User: The target is pyrroloquinoline quinone biosynthesis protein D from Sphingomonadales, or possibly one domain of it, and the binder is an antibody Fv.

Target: MTDALRKLDDTYSETAIDDEIVLMSLRSGDFFSLQGTARSIWLLIDGSRTRANIVAALAAEYGVEPGAIAPDLDAFVAELQGVGVLAGG

Starting Fv: VH: QVQLQQSGPELVKPGASVKMSCKASGYGARFSSIGWVKQRTGQGLEWIGEILPIKGNTYYNEKFKDKATLTADKSSNTAYMQLSSLTSEDSAVYFCARIGFGLYRPMDYWGQGTTVTVSS VL: DIELTQSPASLSASVGETVTITCRASGNIFNNLAWYQQKQGKSPQLLVYKASILADGVPSRFSGSGSGTQYSLKINSLQPEDFGSYYCQHYLSRYPPTFGGGTKLEIK

In silico complex, binder last:
Amino acid sequence: MTDALRKLDDTYSETAIDDEIVLMSLRSGDFFSLQGTARSIWLLIDGSRTRANIVAALAAEYGVEPGAIAPDLDAFVAELQGVGVLAGG
Amino acid sequence: QVQLQQSGPELVKPGASVKMSCKASGYGARFSSIGWVKQRTGQGLEWIGEILPIKGNTYYNEKFKDKATLTADKSSNTAYMQLSSLTSEDSAVYFCARIGFGLYRPMDYWGQGTTVTVSS
Amino acid sequence: DIELTQSPASLSASVGETVTITCRASGNIFNNLAWYQQKQGKSPQLLVYKASILADGVPSRFSGSGSGTQYSLKINSLQPEDFGSYYCQHYLSRYPPTFGGGTKLEIK
Repeated sequence: MTDALRKLDDTYSETAIDDEIVLMSLRSGDFFSLQGTARSIWLLIDGSRTRANIVAALAAEYGVEPGAIAPDLDAFVAELQGVGVLAGG
Repeated sequence: QVQLQQSGPELVKPGASVKMSCKASGYGARFSSIGWVKQRTGQGLEWIGEILPIKGNTYYNEKFKDKATLTADKSSNTAYMQLSSLTSEDSAVYFCARIGFGLYRPMDYWGQGTTVTVSS
Repeated sequence: DIELTQSPASLSASVGETVTITCRASGNIFNNLAWYQQKQGKSPQLLVYKASILADGVPSRFSGSGSGTQYSLKINSLQPEDFGSYYCQHYLSRYPPTFGGGTKLEIK
């Protein structure tokens, strides 16, 4: 529970357009497009899933070892924390 | 941290096909797409298309969709580009590059280029 | 498709000068713009992404700016190693991520 990834909902707005989610930072006004795996990761961050939970889900989906894709998830999480839409960092 | 190693130069005849490779290695490279770029001598950069090796999905520049075929080997994180029905217009250096995954999608790491020379 | 118009196509400058290269998009690209440097005979290298963020290892004399359809790359106090070609590229989703026509920066 303490390791669950958490969105900071009052820092952004989001709009679903087809298979894309557009995030707007409420602090900077920047827009970000989330498609494909990035969109899937964003949707998996529901306040109850840890980093390890998400790595396991993605590894199962792609049929790869968790260690093979963990660095990709960590880099994306760091980006989300860096722009202030995800807690931590 | 990410490195892209491209296959060596190709000397080929008109009408033939050629297949080149781009092996991506390093941390954070598995969800990233590999983009392909053409540059003729003394000319600018043309985006050909991209492939995500872990899923195999592709996106092509319409100009190149009948010329280039992108494939990948998921296990080795290697992308391939085949050019078909070669003409002198296809003589160029072909670069591969990693397209950033996540919030930012620039081509941040580039291979060394593969020179293709089409001559009779 | 989004078209990028780079200007000037070529530019002569002396070591120590400051130069500005521009890139105009045919539609709003929401700062999804990158700048690349290509020295003769070499692969392109990323300088700037998201219009203004300097890539790791890029000297601080480089800076990117702009928004909407108008973007610029500025090089302060030119060094001998800065001469070469410069390209902008957009990476707006749903559009092919095309390049500008390039700017050749030559020593005066």

Where is the site?

Expert: It spans target helices bearing Tyr62, Asp72, Phe76 and Glu79, a strand bearing Phe31 and Phe32, and an acidic stretch around Glu20. All structures and outcomes here are computed, not measured. Numbering runs sequentially along each chain. HC and LC mark the antibody's heavy and light chains; unmarked residues are the target's.

User: What does the first step, HC glycine 28 to arginine, do?

Expert: It ranks about the same, so the starting design remains the current lead. Like glycine, arginine only grazes the target near Asp72, while HC Tyr27 loses contact with Pro71.

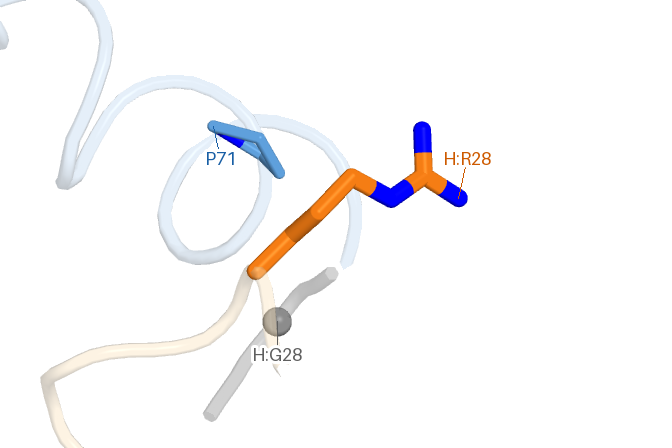
HC glycine 28 to arginine near Pro71, with the old binder overlaid on the new pose (old side chain gray, new orange, target residues blue). Throughout, dashed lines are the polar contacts of just the one model drawn; the text counts only contacts that most of the models share.

User: And HC lysine 55 to methionine?

Expert: The score is essentially unchanged, and the mutation is not kept. Methionine gives up the Glu61 salt bridge but stays against Tyr62 and reaches Gly36, while HC Arg30 meets Ala68. These contacts may offset the lost charge pair.

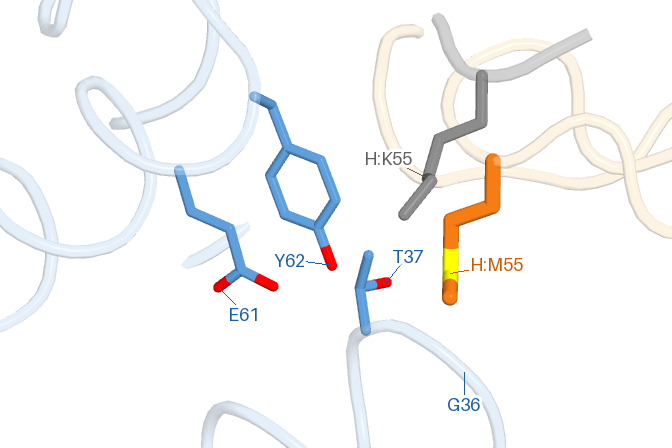
HC lysine 55 to methionine, with Gly36, Thr37, Glu61 and Tyr62.

User: What about HC glycine 102 to glutamine?

Expert: It ranks worse. Glycine lies lightly against Ser33, Phe76 and Glu79. Glutamine presses on Glu79, which HC Tyr104 no longer touches, although HC Arg105 gains Ser33. A side chain here probably crowds the loop.

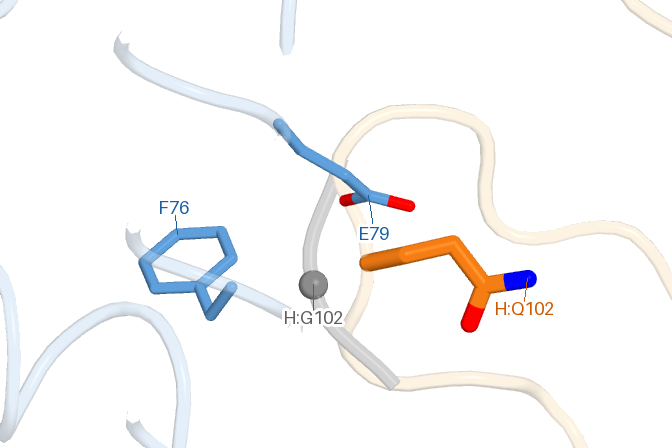
HC glycine 102 to glutamine, with Phe76 and Glu79.

User: Next come HC leucine 103 to serine, LC serine 93 to glutamine and LC arginine 94 to tryptophan.

Expert: They are predicted to weaken binding greatly, and no reliable pose emerges. In the current lead, HC Leu103 nestles among Phe32, Phe76, Leu80 and Val83, LC Ser93 hydrogen-bonds to Glu20, and LC Arg94 pairs with Asp18 and Glu20. Losing either hydrophobic burial or charge pairing could be responsible.

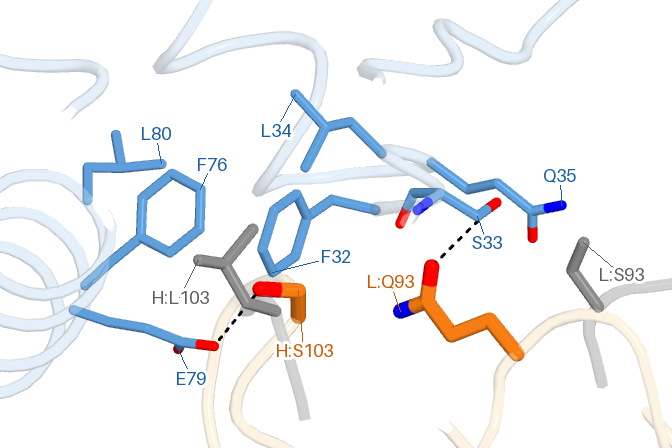
HC leucine 103 to serine and LC serine 93 to glutamine, with Phe32, Phe76, Glu79 and Leu80.

User: How about HC glycine 28 to lysine with HC glycine 102 to aspartate?

Expert: The pair is far inferior by the score. Lysine only brushes Asp72, and aspartate brings negative charge near Glu79. HC Tyr27 loses Pro71 and HC Tyr104 loses Glu79. Since arginine at HC 28 is tolerated, aspartate is the likelier cause.

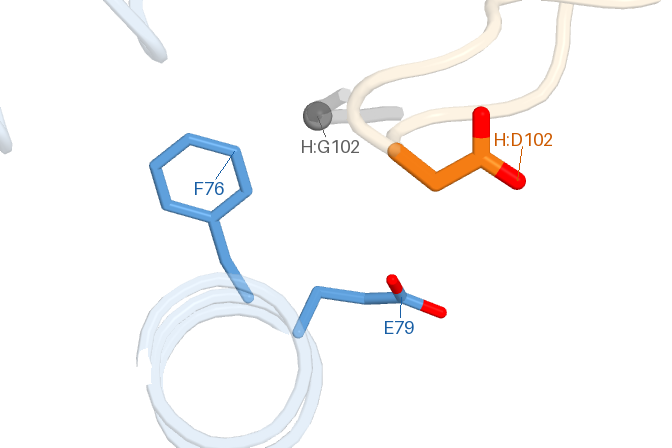
HC glycine 102 to aspartate, with Phe76 and Glu79.

User: Take HC tyrosine 27 to leucine, HC phenylalanine 101 to methionine and HC leucine 103 to tyrosine.

Expert: The modelled interaction gets much weaker. HC Leu27 keeps Pro71, but methionine trades Ile41 and Phe76 for Asp72. HC Tyr103 retains only Phe32 and Val83, losing leucine's backbone hydrogen bond to Glu79, and HC Tyr104 leaves Phe32. Both HC CDR3 replacements seem to fit the hydrophobic surface poorly.

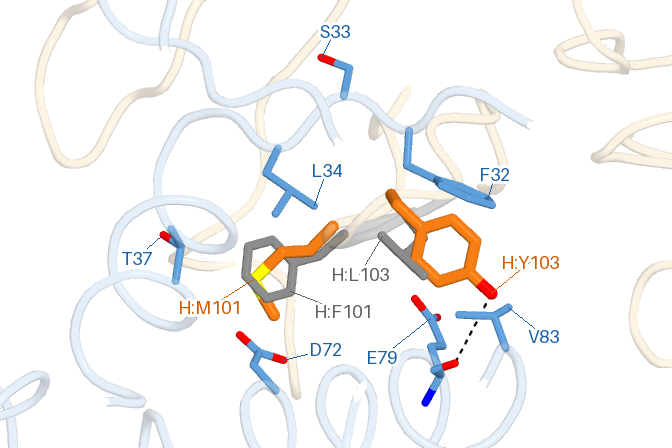
HC leucine 103 to tyrosine and HC phenylalanine 101 to methionine, with Phe32, Thr37, Asp72, Glu79 and Val83.

User: And HC phenylalanine 101 to tyrosine, HC glycine 102 to threonine and HC leucine 103 to isoleucine?

Expert: This step ranks far worse. Tyrosine gains hydrogen bonding to Asp72 but loses Ile41, threonine leans on Glu79, and isoleucine misses Leu80. HC Tyr104 loses Glu79, and HC Lys74 its bond to the Tyr62 backbone. The added polar bonding apparently cannot make up for a poorer fit.

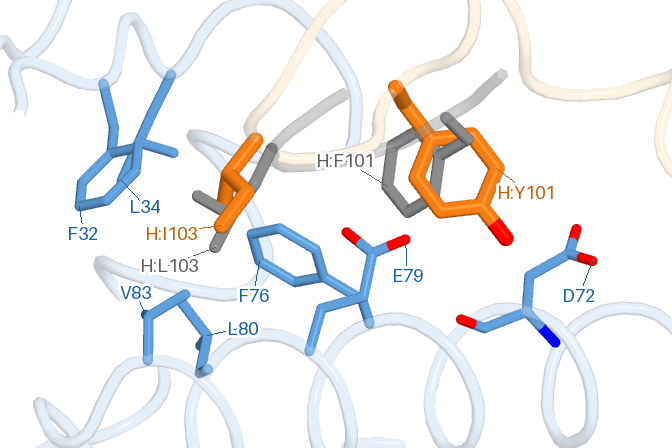
HC leucine 103 to isoleucine and HC phenylalanine 101 to tyrosine, with Phe32, Asp72, Phe76 and Leu80.

User: What of HC glycine 28 to leucine, HC lysine 55 to leucine and HC glycine 102 to lysine?

Expert: Predicted binding is much weaker. HC Leu28 settles against Pro71 and Asp72, and HC Lys102 meets Phe76 and forms a salt bridge with Glu79. However, the Glu61 salt bridge and the HC Lys74 hydrogen bond disappear. Crowding at HC 102 may outweigh the favorable charge.

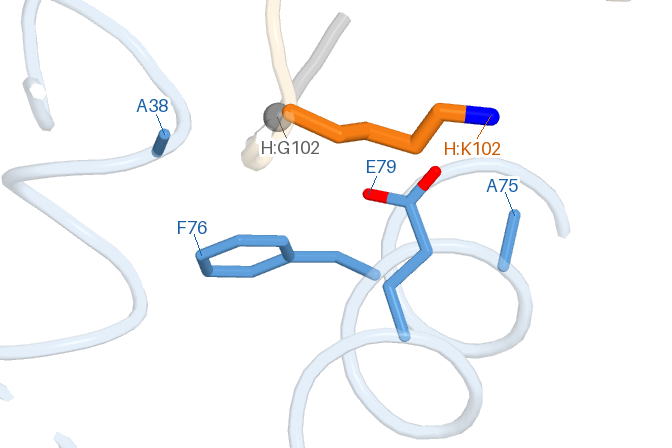
HC glycine 102 to lysine, with Ala38, Ala75, Phe76 and Glu79.

User: Consider HC tyrosine 27 to aspartate, HC tyrosine 104 to phenylalanine and LC phenylalanine 30 to aspartate.

Expert: They are inferior by the score. HC Asp27 loses Pro71, while HC Phe104 preserves contact with Phe32 and Glu79. LC Asp30 still touches Phe31 and hydrogen-bonds to its backbone, but sits near the target's own Asp30, so repulsion may contribute.

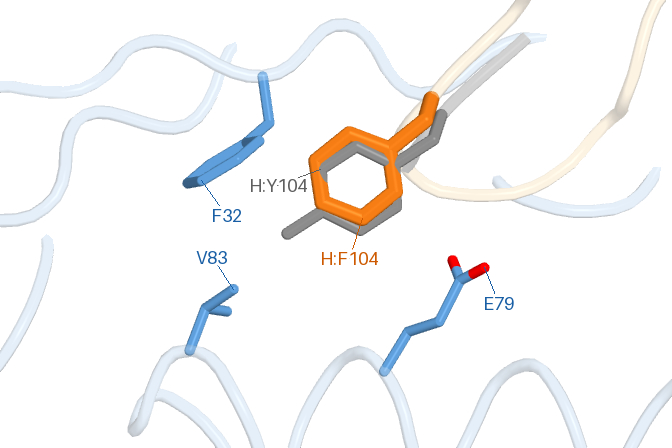
HC tyrosine 104 to phenylalanine, with Phe32, Glu79 and Val83.

User: How do HC glycine 28 to serine, HC arginine 30 to isoleucine and HC arginine 105 to tryptophan fare?

Expert: The modelled interaction gets stronger, making this the current lead. Serine barely reaches the target. Isoleucine keeps the backbone hydrogen bond to Asp72 and adds Ala68, and tryptophan rests on Ser33, where arginine has no lasting contact. The added packing may outweigh the lost HC Tyr27 and HC Lys74 contacts, though no single mutation can be credited.

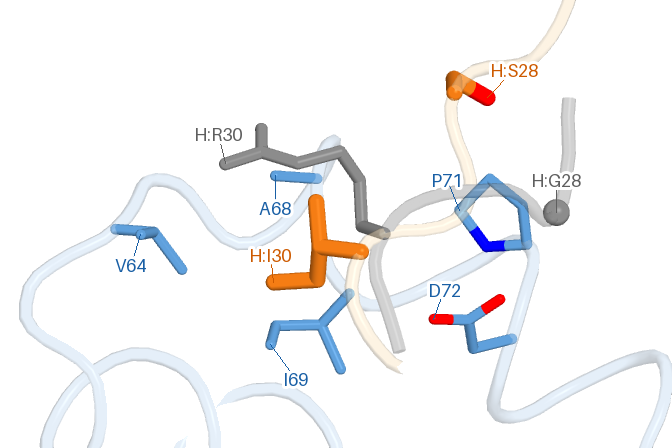
HC arginine 30 to isoleucine and HC glycine 28 to serine, with Ala68, Ile69, Pro71 and Asp72.

User: Then HC isoleucine 54 to leucine with HC leucine 103 to glycine?

Expert: That ranks far worse than the current lead, with no dependable pose. The swap beside Tyr62 is conservative, whereas glycine removes the side chain lying among Phe32, Phe76, Leu80 and Val83, plausibly the greater loss.

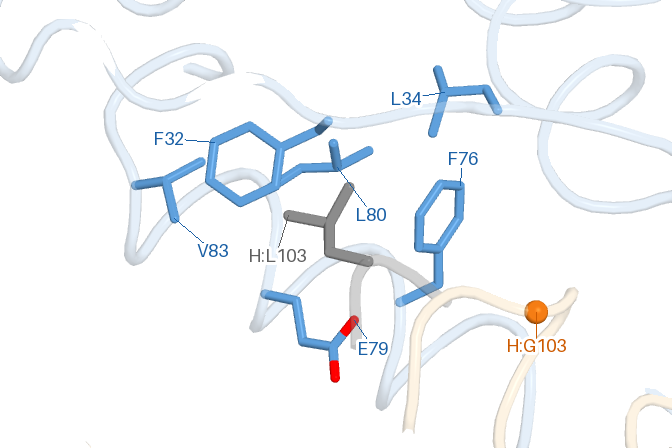
HC leucine 103 to glycine, overlaid on the earlier pose, with Phe32, Phe76, Leu80 and Val83.

User: What about LC asparagine 32 to serine?

Expert: It is predicted to strengthen binding and joins the current lead. Asparagine only skims Phe31 and serine makes no stable contact, so the contacts do not explain the gain.

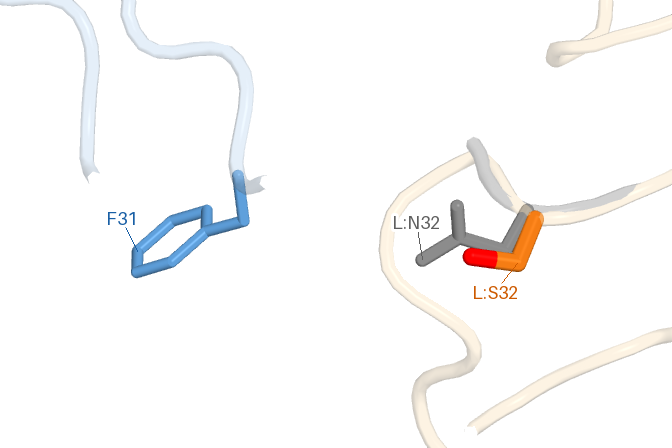
LC asparagine 32 to serine, with Phe31.

User: And HC glycine 102 to arginine with LC phenylalanine 30 to methionine?

Expert: The modelled interaction gets far weaker. Methionine keeps Phe31, arginine forms a salt bridge with Glu79, and HC Trp105 gains Gln35, but HC Leu103 loses Leu80. Again, bulk at HC 102 may unsettle its neighbors.

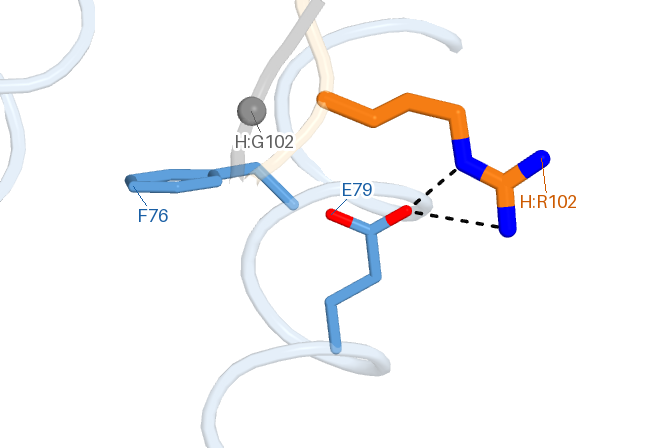
HC glycine 102 to arginine, with Phe76 and Glu79.

User: What happens with HC serine 33 to proline and HC phenylalanine 101 to tryptophan?

Expert: The pair is superior by the score and is carried forward. Tryptophan keeps Thr37, Ala38, Ile41 and Asp72 and reaches Phe76, which phenylalanine no longer touches by this stage. HC Trp105 gains Gln35. The larger ring probably fills the space better, though proline, like serine without steady target contact, might help by stiffening its loop.

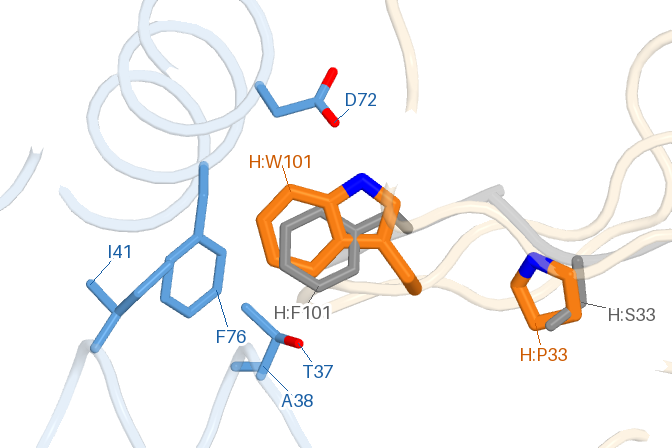
HC phenylalanine 101 to tryptophan and HC serine 33 to proline, with Thr37, Ala38, Ile41, Asp72 and Phe76.

User: How about HC isoleucine 30 to leucine, HC leucine 103 to tyrosine and LC arginine 94 to tyrosine?

Expert: They rank much worse, and the pose is too uncertain to interpret. Tyrosine may be too bulky for HC Leu103's place, and it cannot reproduce LC Arg94's salt bridges to Asp18, Asp19 and Glu20. The Asp72 bond at HC 30 uses the backbone, so that swap seems less suspect.

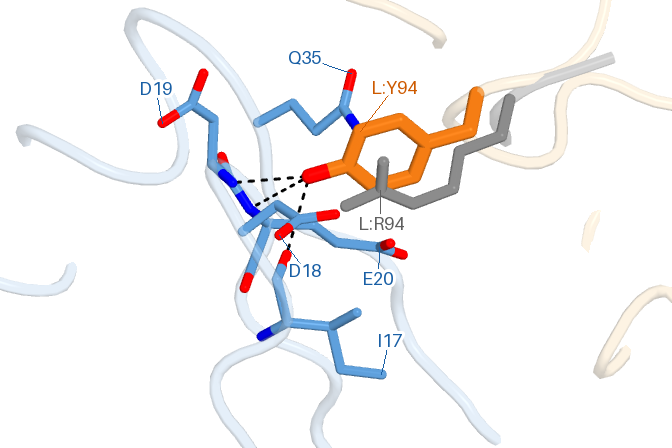
LC arginine 94 to tyrosine, with Ile17, Asp18, Asp19 and Glu20.

User: Which design is best overall?

Expert: The one carrying HC Ser28, Ile30, Pro33, Trp101 and Trp105, plus LC Ser32. It ranks far better than the start, with a confidently predicted interface.

Final Fv: VH: QVQLQQSGPELVKPGASVKMSCKASGYSAIFSPIGWVKQRTGQGLEWIGEILPIKGNTYYNEKFKDKATLTADKSSNTAYMQLSSLTSEDSAVYFCARIGWGLYWPMDYWGQGTTVTVSS VL: DIELTQSPASLSASVGETVTITCRASGNIFNSLAWYQQKQGKSPQLLVYKASILADGVPSRFSGSGSGTQYSLKINSLQPEDFGSYYCQHYLSRYPPTFGGGTKLEIK

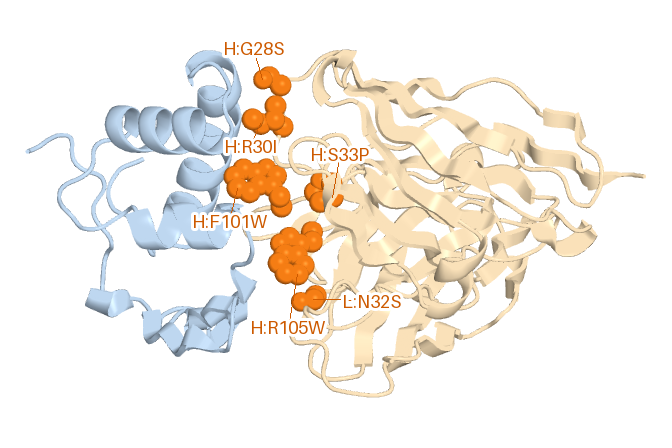
The whole final complex, target pale blue and binder pale orange, with side chains that differ from the start as orange spheres.

User: So what does this target want from a binder?

Expert: The predictions favor a closely fitting hydrophobic HC CDR3: a large aromatic at 101 against Ile41 and Phe76, glycine at 102, leucine at 103 among Phe32, Phe76, Leu80 and Val83, and aromatics at 104 and 105. HC Phe31 and Ile54 cover Tyr62, the backbone at HC 30 and 31 bonds to Asp72, and LC Arg94 complements Asp18, Asp19 and Glu20. A small serine suits LC 32, while HC 28 and 55 tolerate some change.

The predictions disfavor side chains at HC 102, even those that pair with Glu79. They also argue against replacing HC Leu103 or LC Arg94 and against placing acids beside the target's acids, although that evidence comes only from combined mutations.